Designing a minibinder against yeast UBC12

The target is the NEDD8-conjugating enzyme UBC12 of Saccharomyces cerevisiae: MLKLRQLQKKKQKENENSSSIQPNLSAARIRLKRDLDSLDLPPTVTLNVITSPDSADRSQSPKLEVIVRPDEGYYNYGSINFNLDFNEVYPIEPPKVVCLKKIFHPNIDLKGNVCLNILREDWSPALDLQSIITGLLFLFLEPNPNDPLNKDAAKLLCEGEKEFAEAVRLTMSGGSIEHVKYDNIVSP

The starting binder has 67 residues: MSVFEFLRKSFVDLLRNRRPDSSFRAQLRILAKQLKKFLDDDDDDDDDDDDDDVELVLEMLREYFYR

Folding the sequences together gives this model.
Amino acid sequence: MLKLRQLQKKKQKENENSSSIQPNLSAARIRLKRDLDSLDLPPTVTLNVITSPDSADRSQSPKLEVIVRPDEGYYNYGSINFNLDFNEVYPIEPPKVVCLKKIFHPNIDLKGNVCLNILREDWSPALDLQSIITGLLFLFLEPNPNDPLNKDAAKLLCEGEKEFAEAVRLTMSGGSIEHVKYDNIVSP
Amino acid sequence: MSVFEFLRKSFVDLLRNRRPDSSFRAQLRILAKQLKKFLDDDDDDDDDDDDDDVELVLEMLREYFYR
């Protein structure tokens, strides 16, 4: 009884010495803060904090925007935005990742869902934000036609890289393919 | 450290340090050499299938990210 009470008082004192008005930050927010502090991004990536893990408003999940600007390959000169939404069990579960642009890509569907193994069945708590961002870059360096989310894009990539490249250029400029209008993602 | 963990960390480092005039394939060539060193290149007197080594590394990265 007495030792337990002393441990409770010590725990409360440590929380009060925090600069946060919300002294009981979740383990997920603490881990995300560590991942953010350890980031070292390549020049092709910009990160914006939309909702900070330090936010006093515990009703809003932490949210990041990741902007990928490929400097080679099919998507060169593009600017592609992703929203990353972190739940209370991060890093046990990966964040939800949504592409905010309608793009012609075999591994990203028209709803913005992203197919990367490390965001799905091969996610592990040993992975971190750096690994996720690296995977997002890899989507544009090496589009994969196998098991695609966008079968039309995958089929075209398999049939001819020149035809695929032309379709990507058209859609990146905001053009249409088969009555689907794509977003203009050409970097200013 | 596992081969895939080594590959992932090394790939992250190469992307961070990529020079603007260096291509992705040049980065893969560097990564292939680092992987061979990690796997212990002791008795490897064959040297040069640089293109084969690059394709192996690229296949491993595809397996890691897409499989």

Nothing here is measured in a lab; every structure and every effect on binding is a computer prediction.

1. What happens when two serines in a binder loop grow larger, through S22N and S23Y? Result: predicted affinity falls, and the starting design stays the baseline. Both serines only graze target Glu72. Asn22 does the same, while Tyr23 rests against it. Meanwhile binder Arg18 loses its salt bridge to Glu72, and binder Arg8 its hydrogen bond to target Ser131. The new ring may disturb a useful charge pair, though the two swaps cannot be separated.

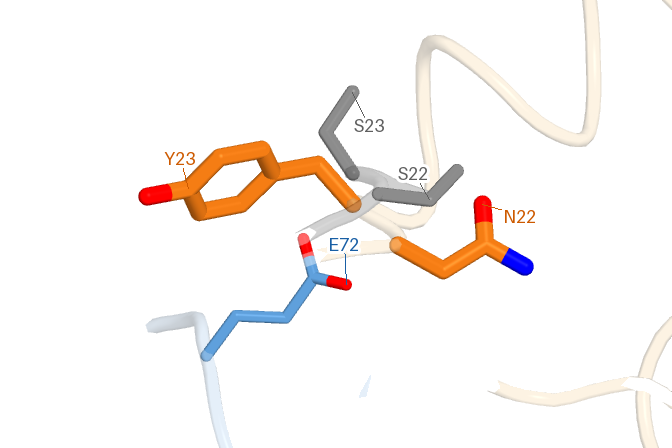
S22N and S23Y beside target Glu72, with old side chains in gray, new ones in orange and target residues in blue. These views use one predicted model apiece and draw its polar contacts as dashes; the text counts only contacts that most of the models share.

2. How does the binder respond to L58K and L61Y in helix 3, with R67T at its tail? Result: computed binding goes down sharply. In the baseline, both leucines lie against target Phe138, Leu58 also meets target Glu142, and the backbone of Arg67 hydrogen-bonds to target Asn117. The variant cannot be placed reliably, so its contacts are unknown. Plausibly, a charged lysine and a bulkier tyrosine make poorer neighbors for a nonpolar ring than two leucines do.

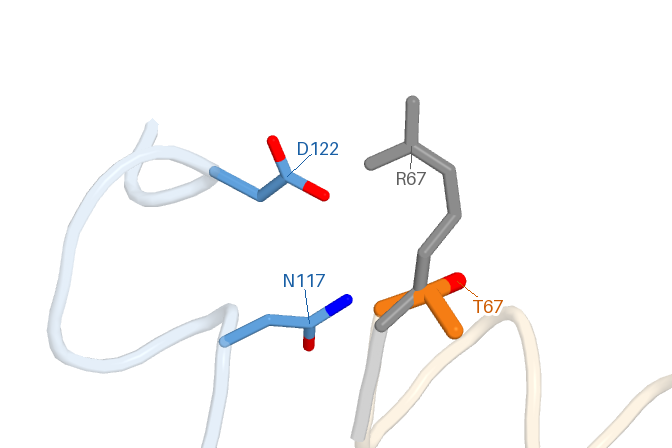
R67T, with target Asn117 and Asp122.

3. What about two tyrosines, F24Y in helix 2 and L61Y in helix 3? Result: the pair is predicted to weaken binding. Binder Phe24 normally sits against target Phe138 and Leu141, its backbone hydrogen-bonded to target Glu72, and binder Leu61 also touches Phe138. No dependable complex emerges for the variant. Burying a hydroxyl without a partner is costly, which could be the trouble at either position.

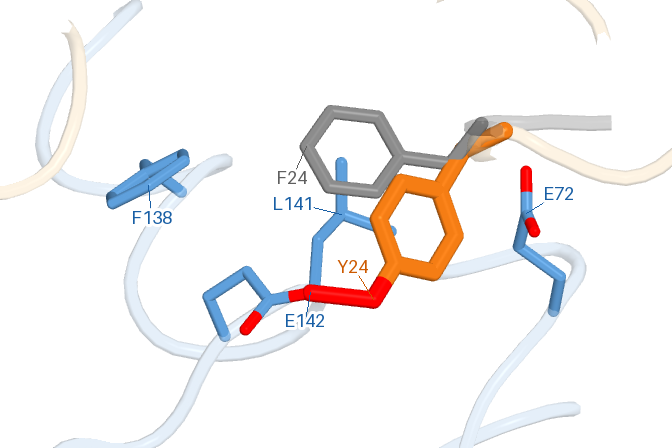
F24Y among target Glu72, Phe138, Leu141 and Glu142.

4. What if two neighboring rings in helix 3 are enlarged, with F65Y and Y66W? Result: predicted affinity falls. Tyr65 keeps the contacts of Phe65 with target Asn117, Ile118, Thr134, Gly135 and Phe138, and adds Leu116. Trp66 gives up the hydrogen bonds of Tyr66 to target Asn107 and the Glu142 backbone, bonding instead to the target's Cys115 backbone and Asn117. Tyrosine's hydroxyl may fit this site better, but both rings change together, and binder Arg8, Arg62 and Tyr64 lose contacts too.

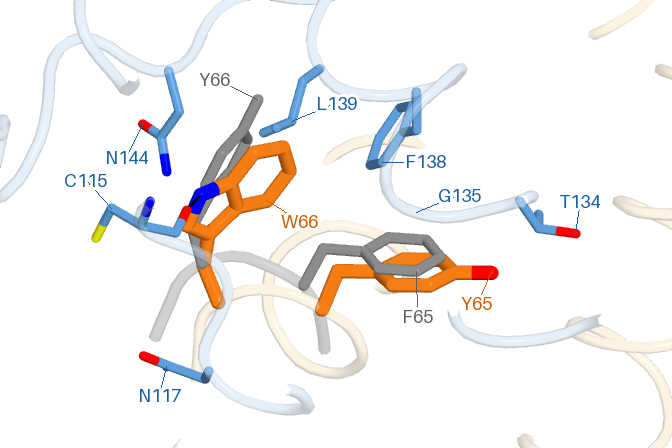
F65Y and Y66W, with target residues including Cys115, Asn117, Phe138 and Asn144.

5. What does V12A, a trim in helix 1, do by itself? Result: it is predicted to strengthen binding, and this variant becomes the baseline. Val12 leans on target Gln130 and Thr134, whereas Ala12 only brushes Thr134, so the contacts do not explain the gain. Alanine favors a helix more than branched valine does, and its small size may let the helix settle more comfortably.

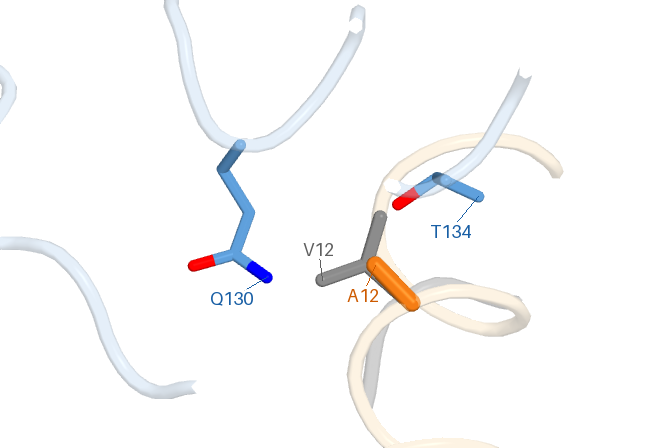
V12A opposite target Gln130 and Thr134.

6. How does the design fare with R18N in the loop after helix 1 and L61V in helix 3? Result: predicted affinity falls steeply. Binder Arg18 forms salt bridges with target Asp71 and Glu72, which neutral asparagine cannot make, and valine has less reach than Leu61 toward target Phe138. Either loss could matter, and the variant's placement is too uncertain to tell which.

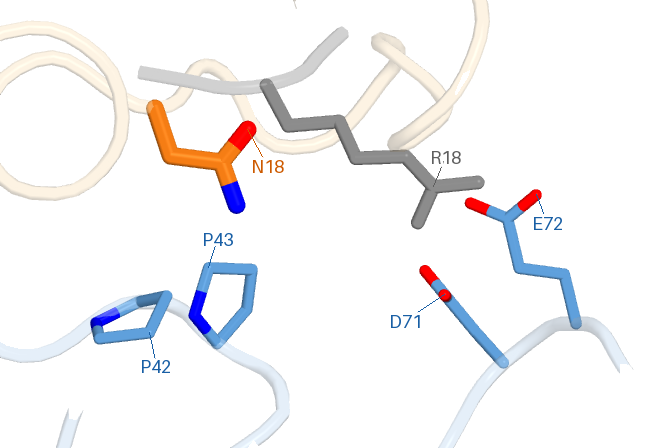
R18N near target Pro42, Pro43, Asp71 and Glu72.

7. What follows from R16L in helix 1 together with S22H in the loop? Result: computed binding holds about level, and neither swap is kept. Arg16 has a salt bridge to target Asp40; Leu16 instead rests against Asp40 and its neighbor Leu41. His22, like the serine, hardly reaches target Glu72. This salt bridge appears replaceable, perhaps because water competes well for the charges or because nonpolar contact makes up the difference.

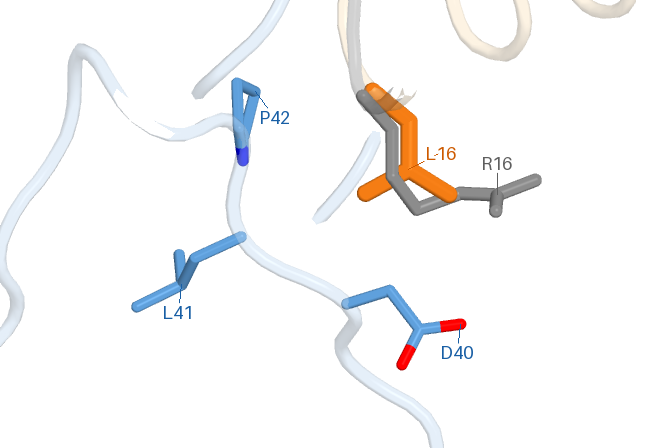
R16L alongside target Asp40, Leu41 and Pro42.

8. Suppose helix 1 takes A12R while helix 3 takes F65L: which way does the prediction move? Result: computed binding goes down. The binder shifts on the target, and Arg12 meets target Gln130 where Ala12 brushed Thr134. Leu65 retains a backbone hydrogen bond to target Asn117 but loses the ring's contacts with target Ile118, Thr134, Gly135 and Phe138. Binder Arg62 also loses its salt bridge to target Glu142. A broad ring probably covers the surface over a glycine better than leucine can, although the long Arg12 may also drive the shift.

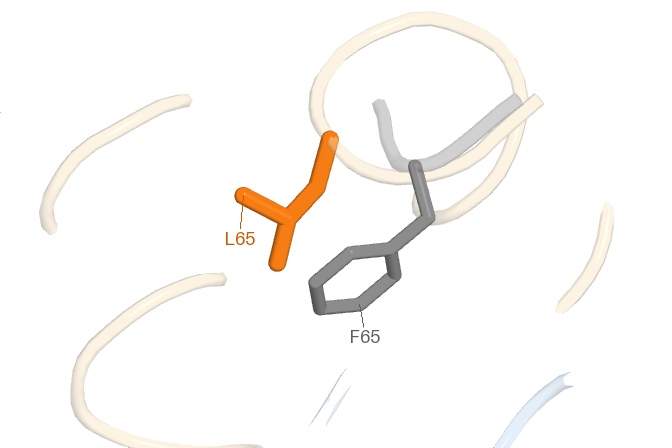
F65L, with the old binder overlaid on the new pose and no target residue near enough to draw.

9. What comes of F24H in helix 2 combined with L61F in helix 3? Result: the swaps are predicted to weaken binding greatly. Both original residues touch target Phe138, and Phe24 also meets target Leu141. The variant yields no trustworthy arrangement to inspect. Histidine is smaller and more polar than phenylalanine, and as with tyrosine in variant 3, a polar ring may suit this patch poorly. Both variants also alter binder position 61, however.

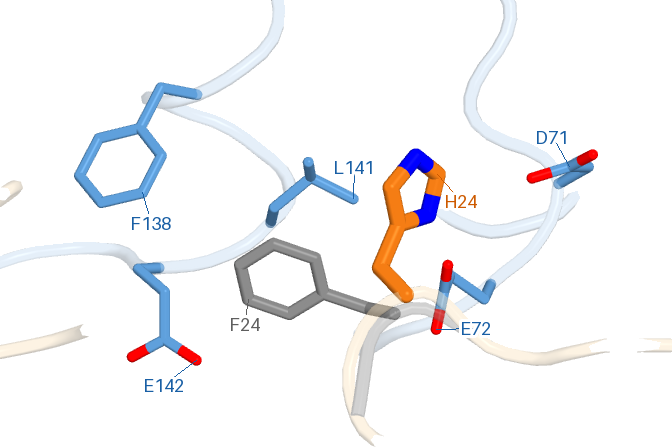
F24H amid target Asp71, Glu72, Phe138, Leu141 and Glu142.

10. What is the effect of D13E and R16A in helix 1, plus Q34E in helix 2? Result: predicted affinity rises, and all three swaps enter the baseline. Binder positions 13 and 34 have no lasting contact with the target before or after. Ala16 still touches target Asp40 without the salt bridge, and binder Leu15 now reaches target Pro42. A closer fit may help, as may glutamate's greater liking for helices than aspartate's, but no single swap can take the credit.

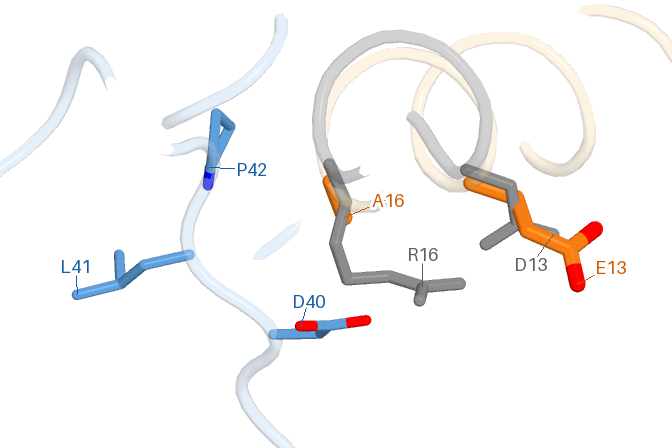
R16A and D13E, with target Asp40, Leu41 and Pro42.

11. And two isoleucines, K37I in helix 2 and Y64I in helix 3? Result: computed binding goes up, so both are carried forward. Neither residue at binder position 37 engages the target steadily. Tyr64 lies against target Ile118, while Ile64 merely skims it and Asn117, and binder Ala12 now sits more firmly on target Thr134. The contacts offer little explanation; a subtle adjustment of the helices is one possibility.

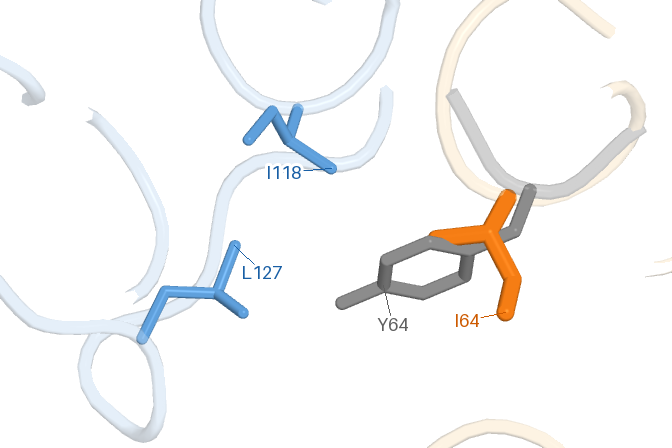
Y64I near target Ile118 and Leu127.

12. Where do A12S in helix 1 and R18P in the loop lead? Result: predicted affinity is essentially unchanged, and the baseline stands. Ser12 turns a nonpolar contact with target Thr134 into a hydrogen bond. Pro18 trades the salt bridge to target Asp71 for contact with target Pro43. Binder Asn17 gains a hydrogen bond to target Asp40, while binder Tyr66 loses one to target Asn107. Gains and losses may cancel, and Arg18 looks less essential than variant 6 might suggest.

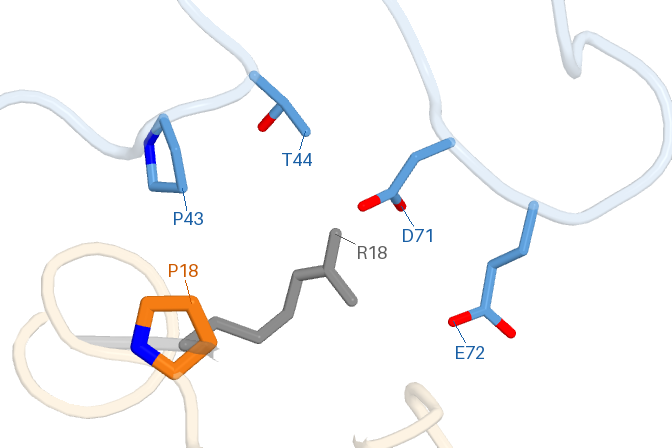
R18P beside target Pro43, Thr44, Asp71 and Glu72.

13. What does the loop swap S22Q do alone? Result: computed binding stays about the same, and serine is retained. Glutamine is longer, yet it too only grazes target Glu72. Binder position 22 seems to lie at the fringe of the interface, where none of the side chains tried finds a real partner.

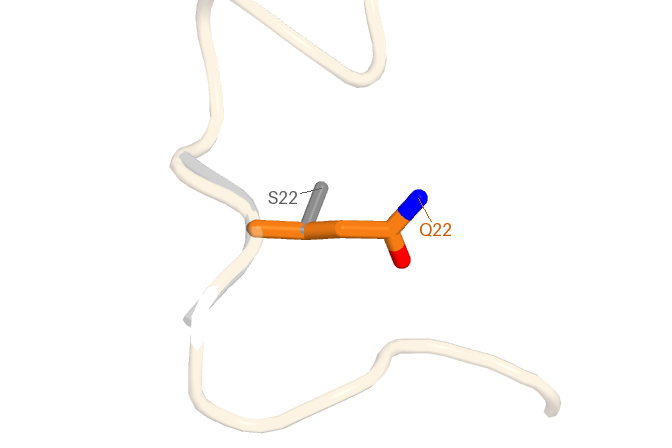
S22Q, with no target residue near enough to draw.

14. How do three aromatic swaps play out, L15Y in helix 1 with L61F and R62Y in helix 3? Result: predicted affinity scarcely moves, and the swaps are not adopted. Tyr15 keeps leucine's contacts with target Pro42 and Leu137 and adds Leu141. Phe61 stays on target Phe138. Tyr62 replaces the salt bridge to target Glu142 with a hydrogen bond and reaches target Asn144. Possibly offsetting this, binder Phe11 leaves target Phe138 and binder Tyr66 loses its bond to target Asn107. Since Phe61 is tolerated here, His24 becomes the likelier cause in variant 9, though the backgrounds differ.

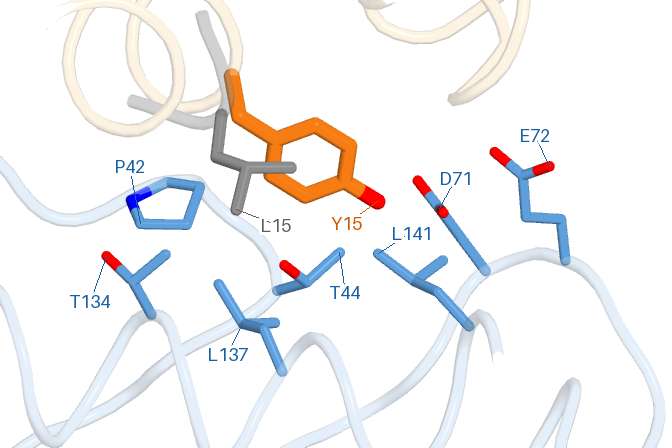
L15Y, with target residues including Pro42, Leu137 and Leu141.

15. What happens with L7V in helix 1 and R67G at the tail? Result: the pair is predicted to strengthen binding slightly, and it joins the baseline. Binder position 7 makes no consistent target contact either way. Arg67 at this stage forms a salt bridge with target Asp122, whereas Gly67 just brushes target Asn117. Losing that bridge does not explain the small gain, which could come from either swap.

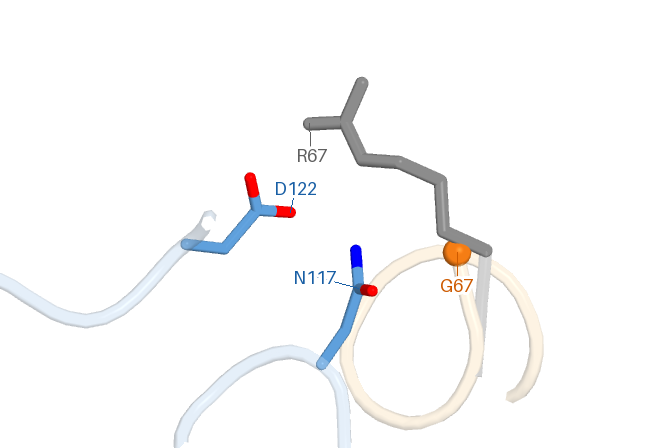
R67G, with target Asn117 and Asp122.

The best design overall is variant 15, which carries L7V, V12A, D13E, R16A, Q34E, K37I, Y64I and R67G, and its predicted affinity is far above that of the start. Its sequence is: MSVFEFVRKSFAELLANRRPDSSFRAQLRILAKELKIFLDDDDDDDDDDDDDDVELVLEMLREIFYG

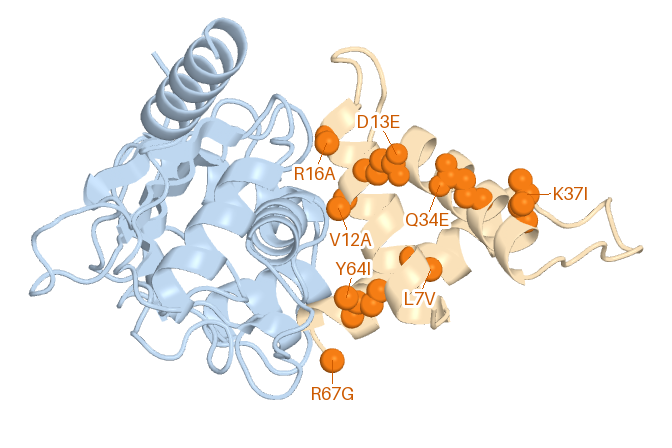
The whole final complex, with the target in pale blue, the binder in pale orange and side chains that differ from the start as orange spheres.

What, then, does this target want from a binder? The predictions favor a nonpolar cover over target Phe138 and its neighbors, supplied by binder Phe11, Leu15, Phe24, Leu58, Leu61, Phe65 and Tyr66, all unchanged from the start. They favor phenylalanine at binder position 65, spread over target Gly135 with its backbone bonded to target Asn117, and tyrosine at 66, bonded to target Asn107 and the Glu142 backbone. Around this core, binder Arg8 hydrogen-bonds to target Ser131, Arg18 pairs with target Asp71 and Glu72, and Arg62 with target Glu142, although the last two arginines can be traded in variants that make other contacts.

The predictions also favor small residues on helix 1 where it faces the target: alanine at 12, the only gain traced to a single swap, and possibly alanine at 16. They disfavor variants with a polar ring at binder position 24, lysine at 58, tyrosine or valine at 61, leucine at 65, tryptophan at 66 or a bulky ring at 23. Each of those warnings rests on swaps made in combination, so it is weaker evidence than a single swap would give.